Point mutations in a minibinder against a DUF3291 protein

The target was a DUF3291 domain-containing protein from Actinomycetes.

Target sequence: MGGIWFTSWRPGPEPGGAAVVSVTEFAPHRPWTMIGVSLAGVALRRSWPDLEGAVGMWLWTVPGLRRPRSGSVSVWRDEEALRRFVGRPDHVRIMRAYRDRGALRSTMWRIDRLDRPAVREAARALIAGRSAWPS

Starting binder sequence: SLIKRAARRFLRKIERIMARRKDEGDEDDDFLRSLRRLAREVEKASEDNDDDELEFLMAAGSFLYFA

A model of the two together, with the target as the first chain:
Amino acid sequence: MGGIWFTSWRPGPEPGGAAVVSVTEFAPHRPWTMIGVSLAGVALRRSWPDLEGAVGMWLWTVPGLRRPRSGSVSVWRDEEALRRFVGRPDHVRIMRAYRDRGALRSTMWRIDRLDRPAVREAARALIAGRSAWPS
Amino acid sequence: SLIKRAARRFLRKIERIMARRKDEGDEDDDFLRSLRRLAREVEKASEDNDDDELEFLMAAGSFLYFA
Repeated sequence: MGGIWFTSWRPGPEPGGAAVVSVTEFAPHRPWTMIGVSLAGVALRRSWPDLEGAVGMWLWTVPGLRRPRSGSVSVWRDEEALRRFVGRPDHVRIMRAYRDRGALRSTMWRIDRLDRPAVREAARALIAGRSAWPS
Repeated sequence: SLIKRAARRFLRKIERIMARRKDEGDEDDDFLRSLRRLAREVEKASEDNDDDELEFLMAAGSFLYFA
């Protein structure tokens, strides 16, 4: 049950306030696929302070010796900022590289003000299976 | 620090796996390339004292401890 590990919050250029939260999960079919996915996540996290529309983010992982999962929890000033990020050519290339190599899930929701512990705990409930992912 | 010692042990594990796989005559495989990339990024995170990146990257390679 425990074993969901989060990085510290990485702030982006946008201040907190009303925002959109996005949670993504990738579960690779083969464990070594996690190497490339994790490197892409680190590169994203390194670029976060300069990412247009980004409020902040965590990376997360469920380390597992047989069935690892990982992803991100990202917070954006609005849905348009999230959609613009998802549509970036570098992001699209990463998604194409991995879409047949694991199971991808994502969801998003709006918040009226940034409460980082509440966002992280809502994401933890999804990752732990205590809340349902939308279909 | 404890995290840097763990990173050095992790890098040694990667090196042993790469050496064994190279001895098996498969020097150019995609897996070896991935391990080299992982080792480089772990070294960078260690030099930068970025414990979050170190933890995240070592978790990505945790499967390497299985035979």

Every structure and binding outcome described here came from prediction rather than measurement.

The first variant, K44Y in helix 2 of the binder, was predicted to bind worse than the starting design, which remained the baseline. The lysine had rested against target R46, whereas the tyrosine found no steady partner. Elsewhere, binder D50 lost its salt bridge to target R45 and binder F56 reached target T7. These shifts did not establish a cause for the decline.

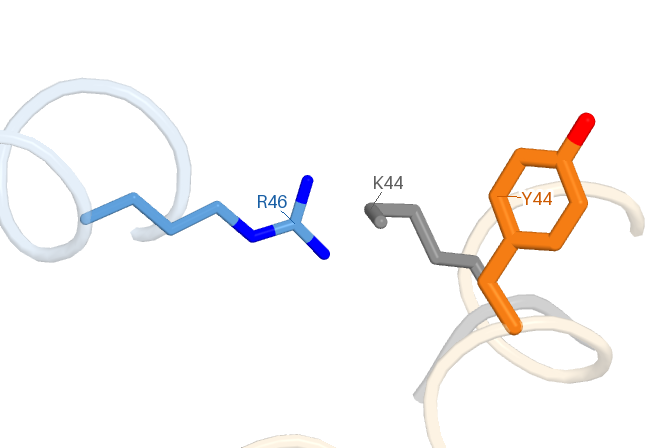
K44Y and target R46, with the old side chain in gray, the new one in orange and the target residue in blue. Throughout, dashed lines are the polar contacts of just the one model drawn; the description keeps to bonds found in a majority of the models.

With A60E, in helix 3, the modelled interaction became much weaker, and the mutation was discarded. The alanine had only grazed target M34, I35 and S38. The glutamate pressed against target M34, S38 and T61 and formed hydrogen bonds to T61 and S70, while the binder's D50 again lost its salt bridge. Burying a carboxylate strips away its water, and with no positive partner the new hydrogen bonds probably could not repay that cost.

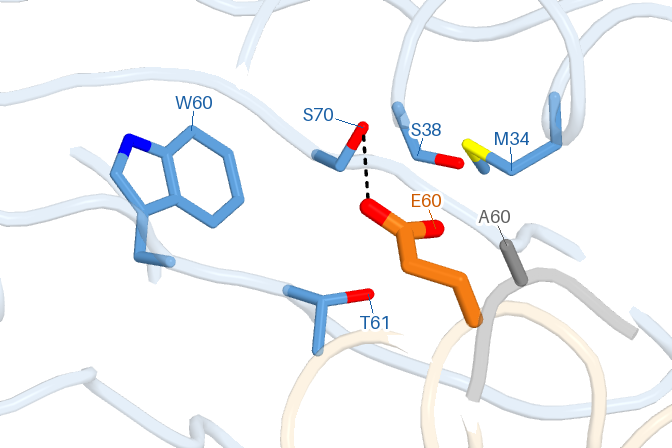
A60E with target M34, S38, W60, T61 and S70.

The neighboring mutation A59R was predicted to be beneficial and entered the baseline. The alanine had scarcely reached target T61, but the arginine lay against target W5, and binder L57 gained contact with target S38. Arginine's long chain and flat, positively charged tip both suit a tryptophan ring, which may account for the gain.

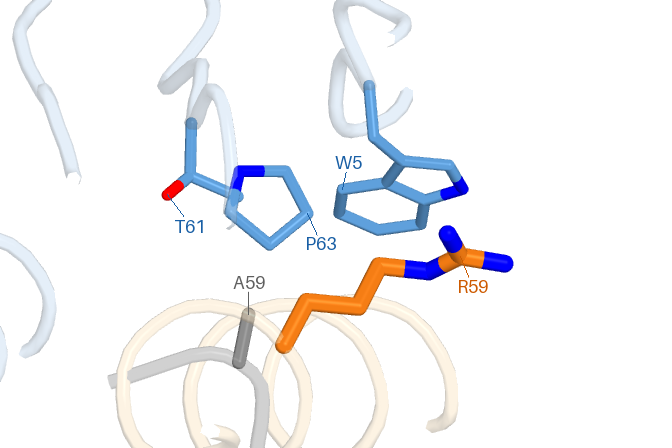
A59R with target W5, T61 and P63.

L2P, in helix 1, was predicted to be neutral and was not kept. Neither residue made steady contact with the target, although binder K44 slipped away from target R46 and binder D52 fitted less closely against target R45. Proline usually disrupts a helix, but it probably cost little this near the start of one.

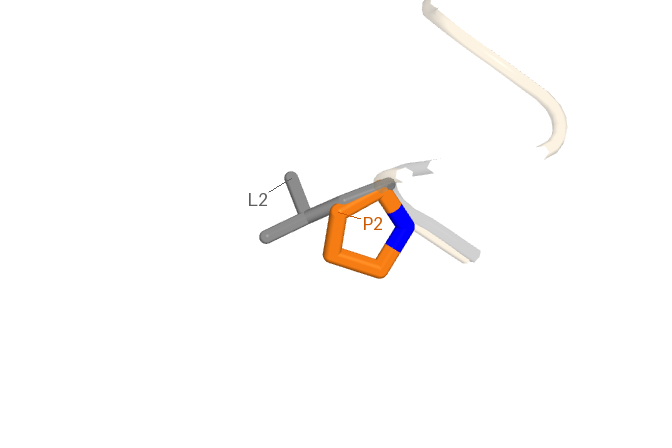
L2P, with no target residue close enough to be drawn.

E41D, in helix 2, left the modelled interaction about as strong as before, so the baseline stood. The shorter acid still touched target L39 but lost the salt bridge to target R46. Binder K44, D52 and E53 also lost some packing against target R45 or R46. The bridge from position 41 therefore seemed dispensable.

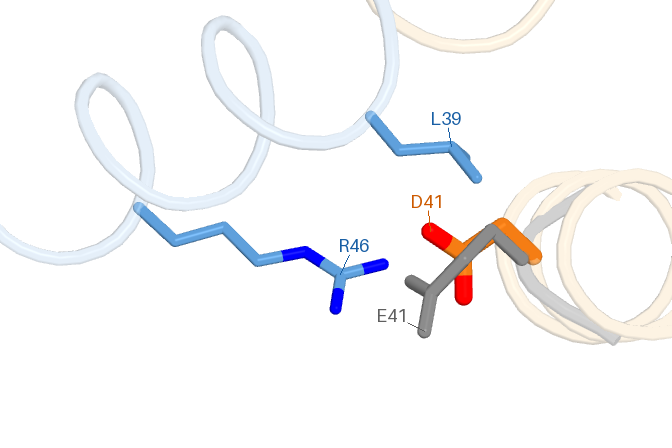
E41D with target L39 and R46.

The L38F variant, also in helix 2, was predicted to bind about as well as the baseline and was set aside. Phenylalanine kept the leucine's contact with target I35 and added L39. Binder L64 and A67 gained contacts around target W32, while binder S34, K44 and D52 lost some of theirs. The larger side chain appeared to redistribute the packing without improving it.

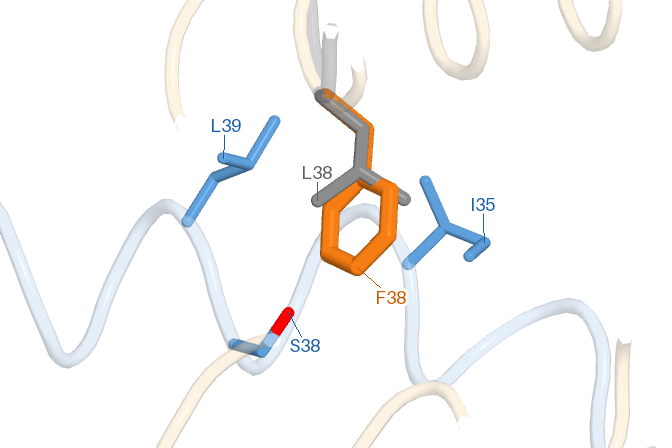
L38F with target I35, S38 and L39.

I17L, in helix 1, made no appreciable difference to predicted binding and was dropped. Neither isomer engaged the target steadily, and the interface contacts were unchanged.

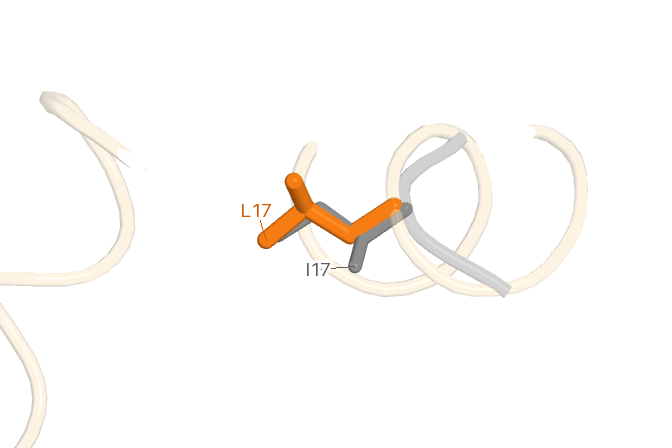
I17L, with no target residue near enough to show.

L11V, in the same helix, was predicted to be neutral, and leucine stayed. This position also lacked a steady target partner before and after. Binder K44 and D52 lost packing against target R46 and R45, respectively, again at no evident cost.

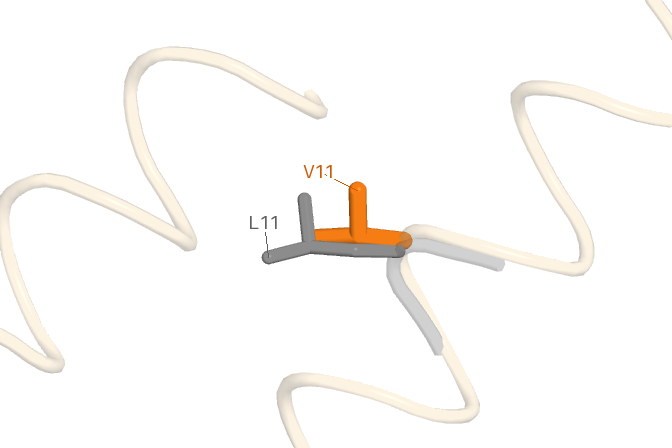
L11V, with no target residue within drawing range.

With R37M, in helix 2, the modelled interaction held level and the baseline was retained. Both side chains leaned on target L39. That contact presumably used the hydrocarbon part of arginine, which methionine could replace without supplying a charge.

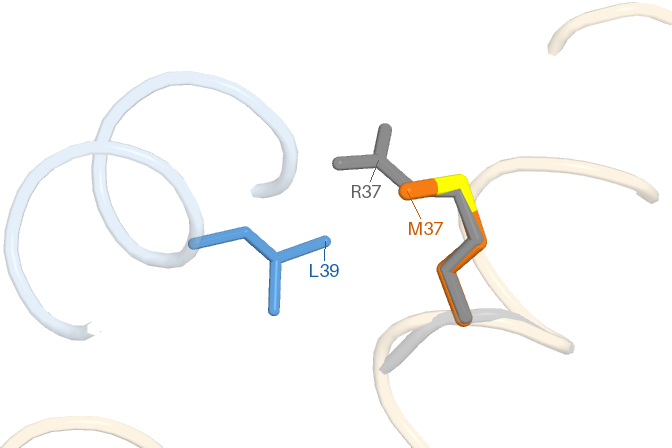
R37M with target L39.

The G61N variant, in helix 3, was predicted to bind better and became the baseline, now carrying both A59R and G61N. Glycine had made no lasting target contact. Asparagine settled against target I35 and formed hydrogen bonds to the I35 backbone and to target S38. Binder A60 also gained contact with target M34, and binder F63 with target L65. A compact, neutral amide probably suited this site because it could satisfy polar groups on the target helix without burying a charge.

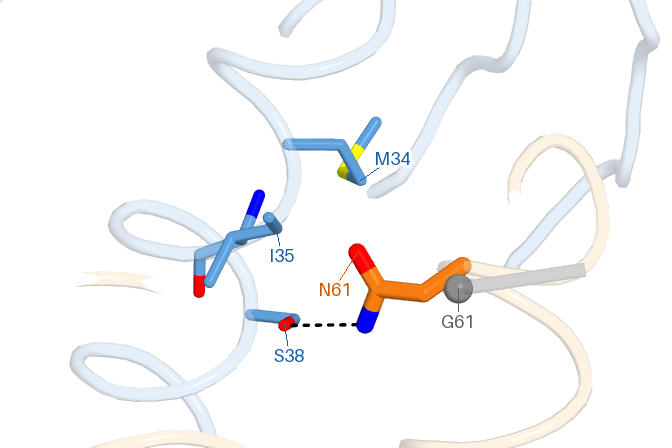
G61N with target M34, I35 and S38.

K44Q, in helix 2, was predicted to be neutral and was not adopted. The lysine had touched target R46, placing like charges close together, and glutamine removed both the contact and the repulsion. Those effects may have cancelled. Since tyrosine had lost the same contact on the earlier baseline, that loss alone was unlikely to explain the weaker prediction for K44Y.

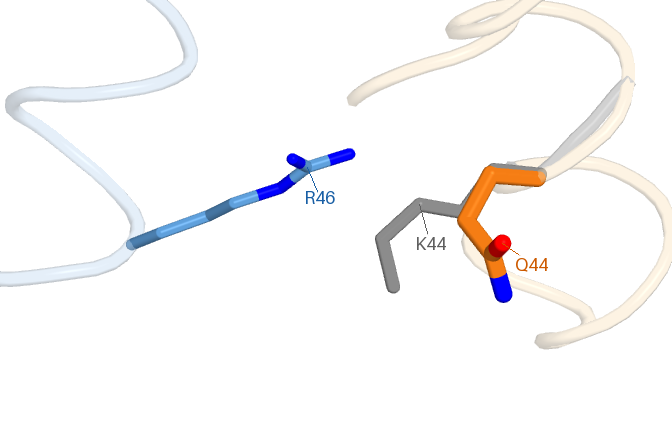
K44Q with target R46.

The E55L variant, in helix 3, was predicted to bind much like the baseline and went no further. Leucine lay against target W5 just as glutamate had. A more hydrophobic side chain might seem a better neighbor for tryptophan, but it found no additional partner.

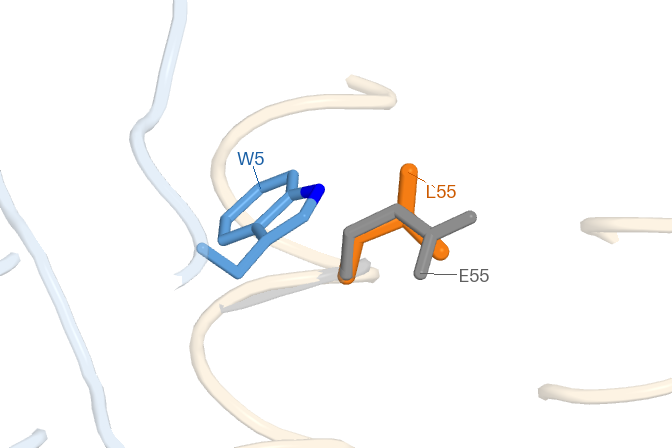
E55L with target W5.

D52S, near the start of helix 3, left predicted binding essentially unchanged, and aspartate was retained. Serine preserved the contact with target T7 and the hydrogen bonds to target S8, including its backbone. It gave up packing against target S8 and R45 and the salt bridge to R45, while binder F56 reached target T7. A small hydrogen-bonding group appeared to be sufficient here.

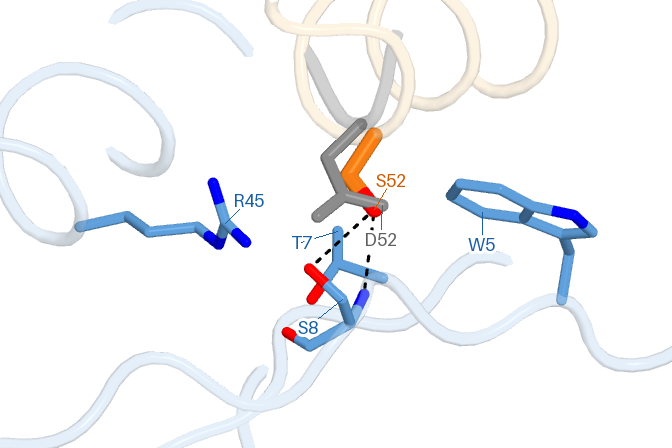
D52S with target W5, T7, S8 and R45.

S34Y, in helix 2, was predicted to be neutral and was left out. Serine had touched target I35, and tyrosine extended that contact to target G36. The ring was accommodated, but the extra surface it covered apparently contributed little.

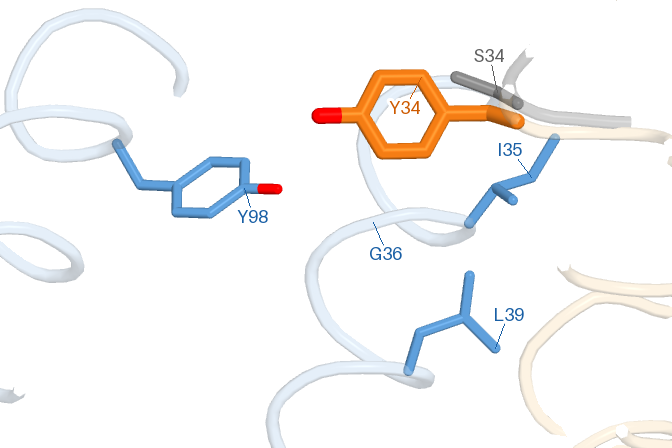
S34Y with target I35, G36, L39 and Y98.

With F56Y, in helix 3, the modelled interaction became neither stronger nor weaker, so phenylalanine stayed. It had nestled among target W5, S38, V42, L59, W60 and T61, between a helix and a strand. Tyrosine kept all of these partners except W60. The shared aromatic ring probably did the work, as the added hydroxyl made no hydrogen bond to the target.

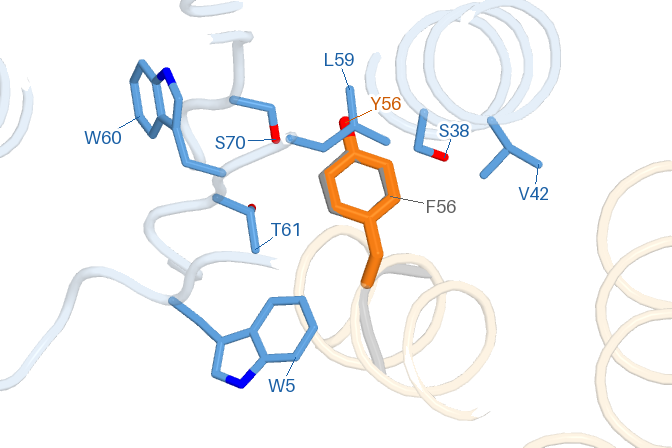
F56Y with target W5, S38, V42, L59, W60, T61 and S70.

The S62W variant, further along helix 3, was predicted to bind on a par with the baseline and was not carried forward. Serine had only brushed target P63 and G64, whereas tryptophan lay across both and reached L65. These residues belonged to a loop, which may have been too exposed or mobile to reward a large ring.

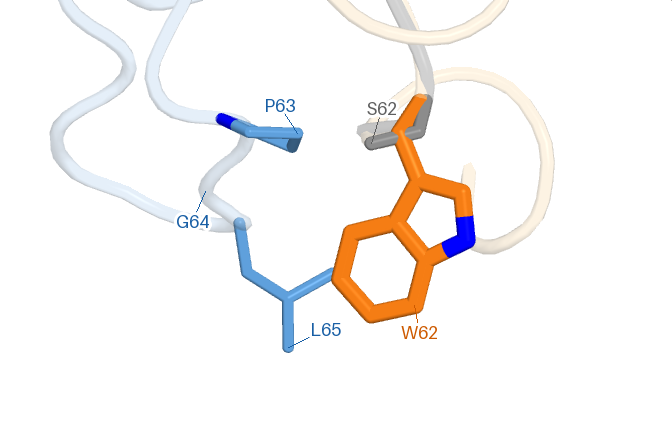
S62W with target P63, G64 and L65.

E53Y, also in helix 3, was predicted to be neutral and did not displace the baseline. Glutamate had touched target V42 and R46 and formed a salt bridge with the latter. Tyrosine kept both neighbors, added target R45 and traded the bridge for a hydrogen bond to the R46 backbone. Binder E41 reached target V42, while binder D52 lost packing against target R45. The gains and losses seemed to balance.

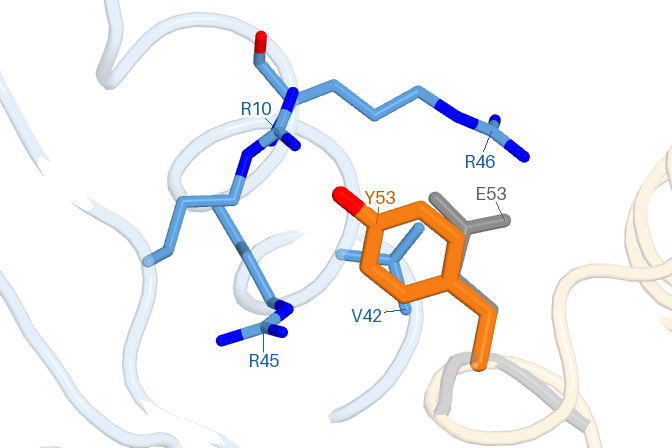
E53Y with target R10, V42, R45 and R46.

The best design overall carried A59R and G61N. It was predicted to bind far better than the starting design, and its interface was modelled with confidence.

Final binder sequence: SLIKRAARRFLRKIERIMARRKDEGDEDDDFLRSLRRLAREVEKASEDNDDDELEFLMRANSFLYFA

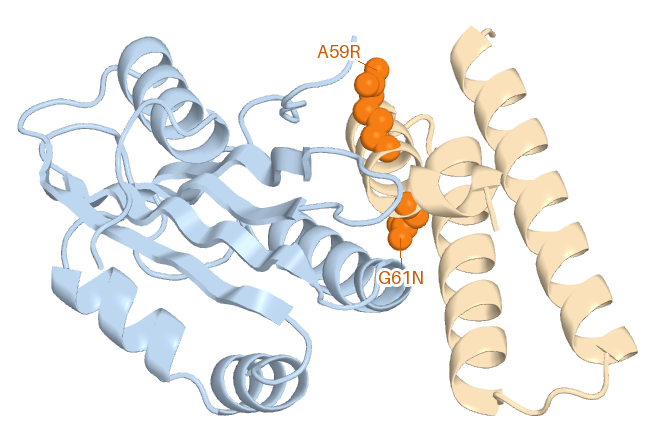
The whole final complex, with the target in pale blue, the binder in pale orange and the side chains changed by A59R and G61N as orange spheres.

Taken together, the predictions favored a binder that laid helix 3 along the target, with helix 2 in support. The center of that interface held an aromatic ring at binder position 56, with L57 beside it against target S38 and V42. Binder F31, L38, F63 and F66 covered the hydrophobic surface formed by target P31, W32, I35 and L65, although of these binder residues only L38 was varied. The predicted gains came from arginine at binder position 59, against target W5, and asparagine at 61, hydrogen-bonded to target I35 and S38.

The predictions accepted either aspartate or serine at binder position 52 as a partner for target S8, and the salt bridges from binder positions 41, 52 and 53 could each be given up singly. Extra bulk at binder positions 34, 38 and 62 brought no predicted benefit, nor did the mutations in helix 1. The models favored keeping the small alanine at binder position 60, and the choices to avoid were tyrosine at 44 and, above all, a buried acid at 60.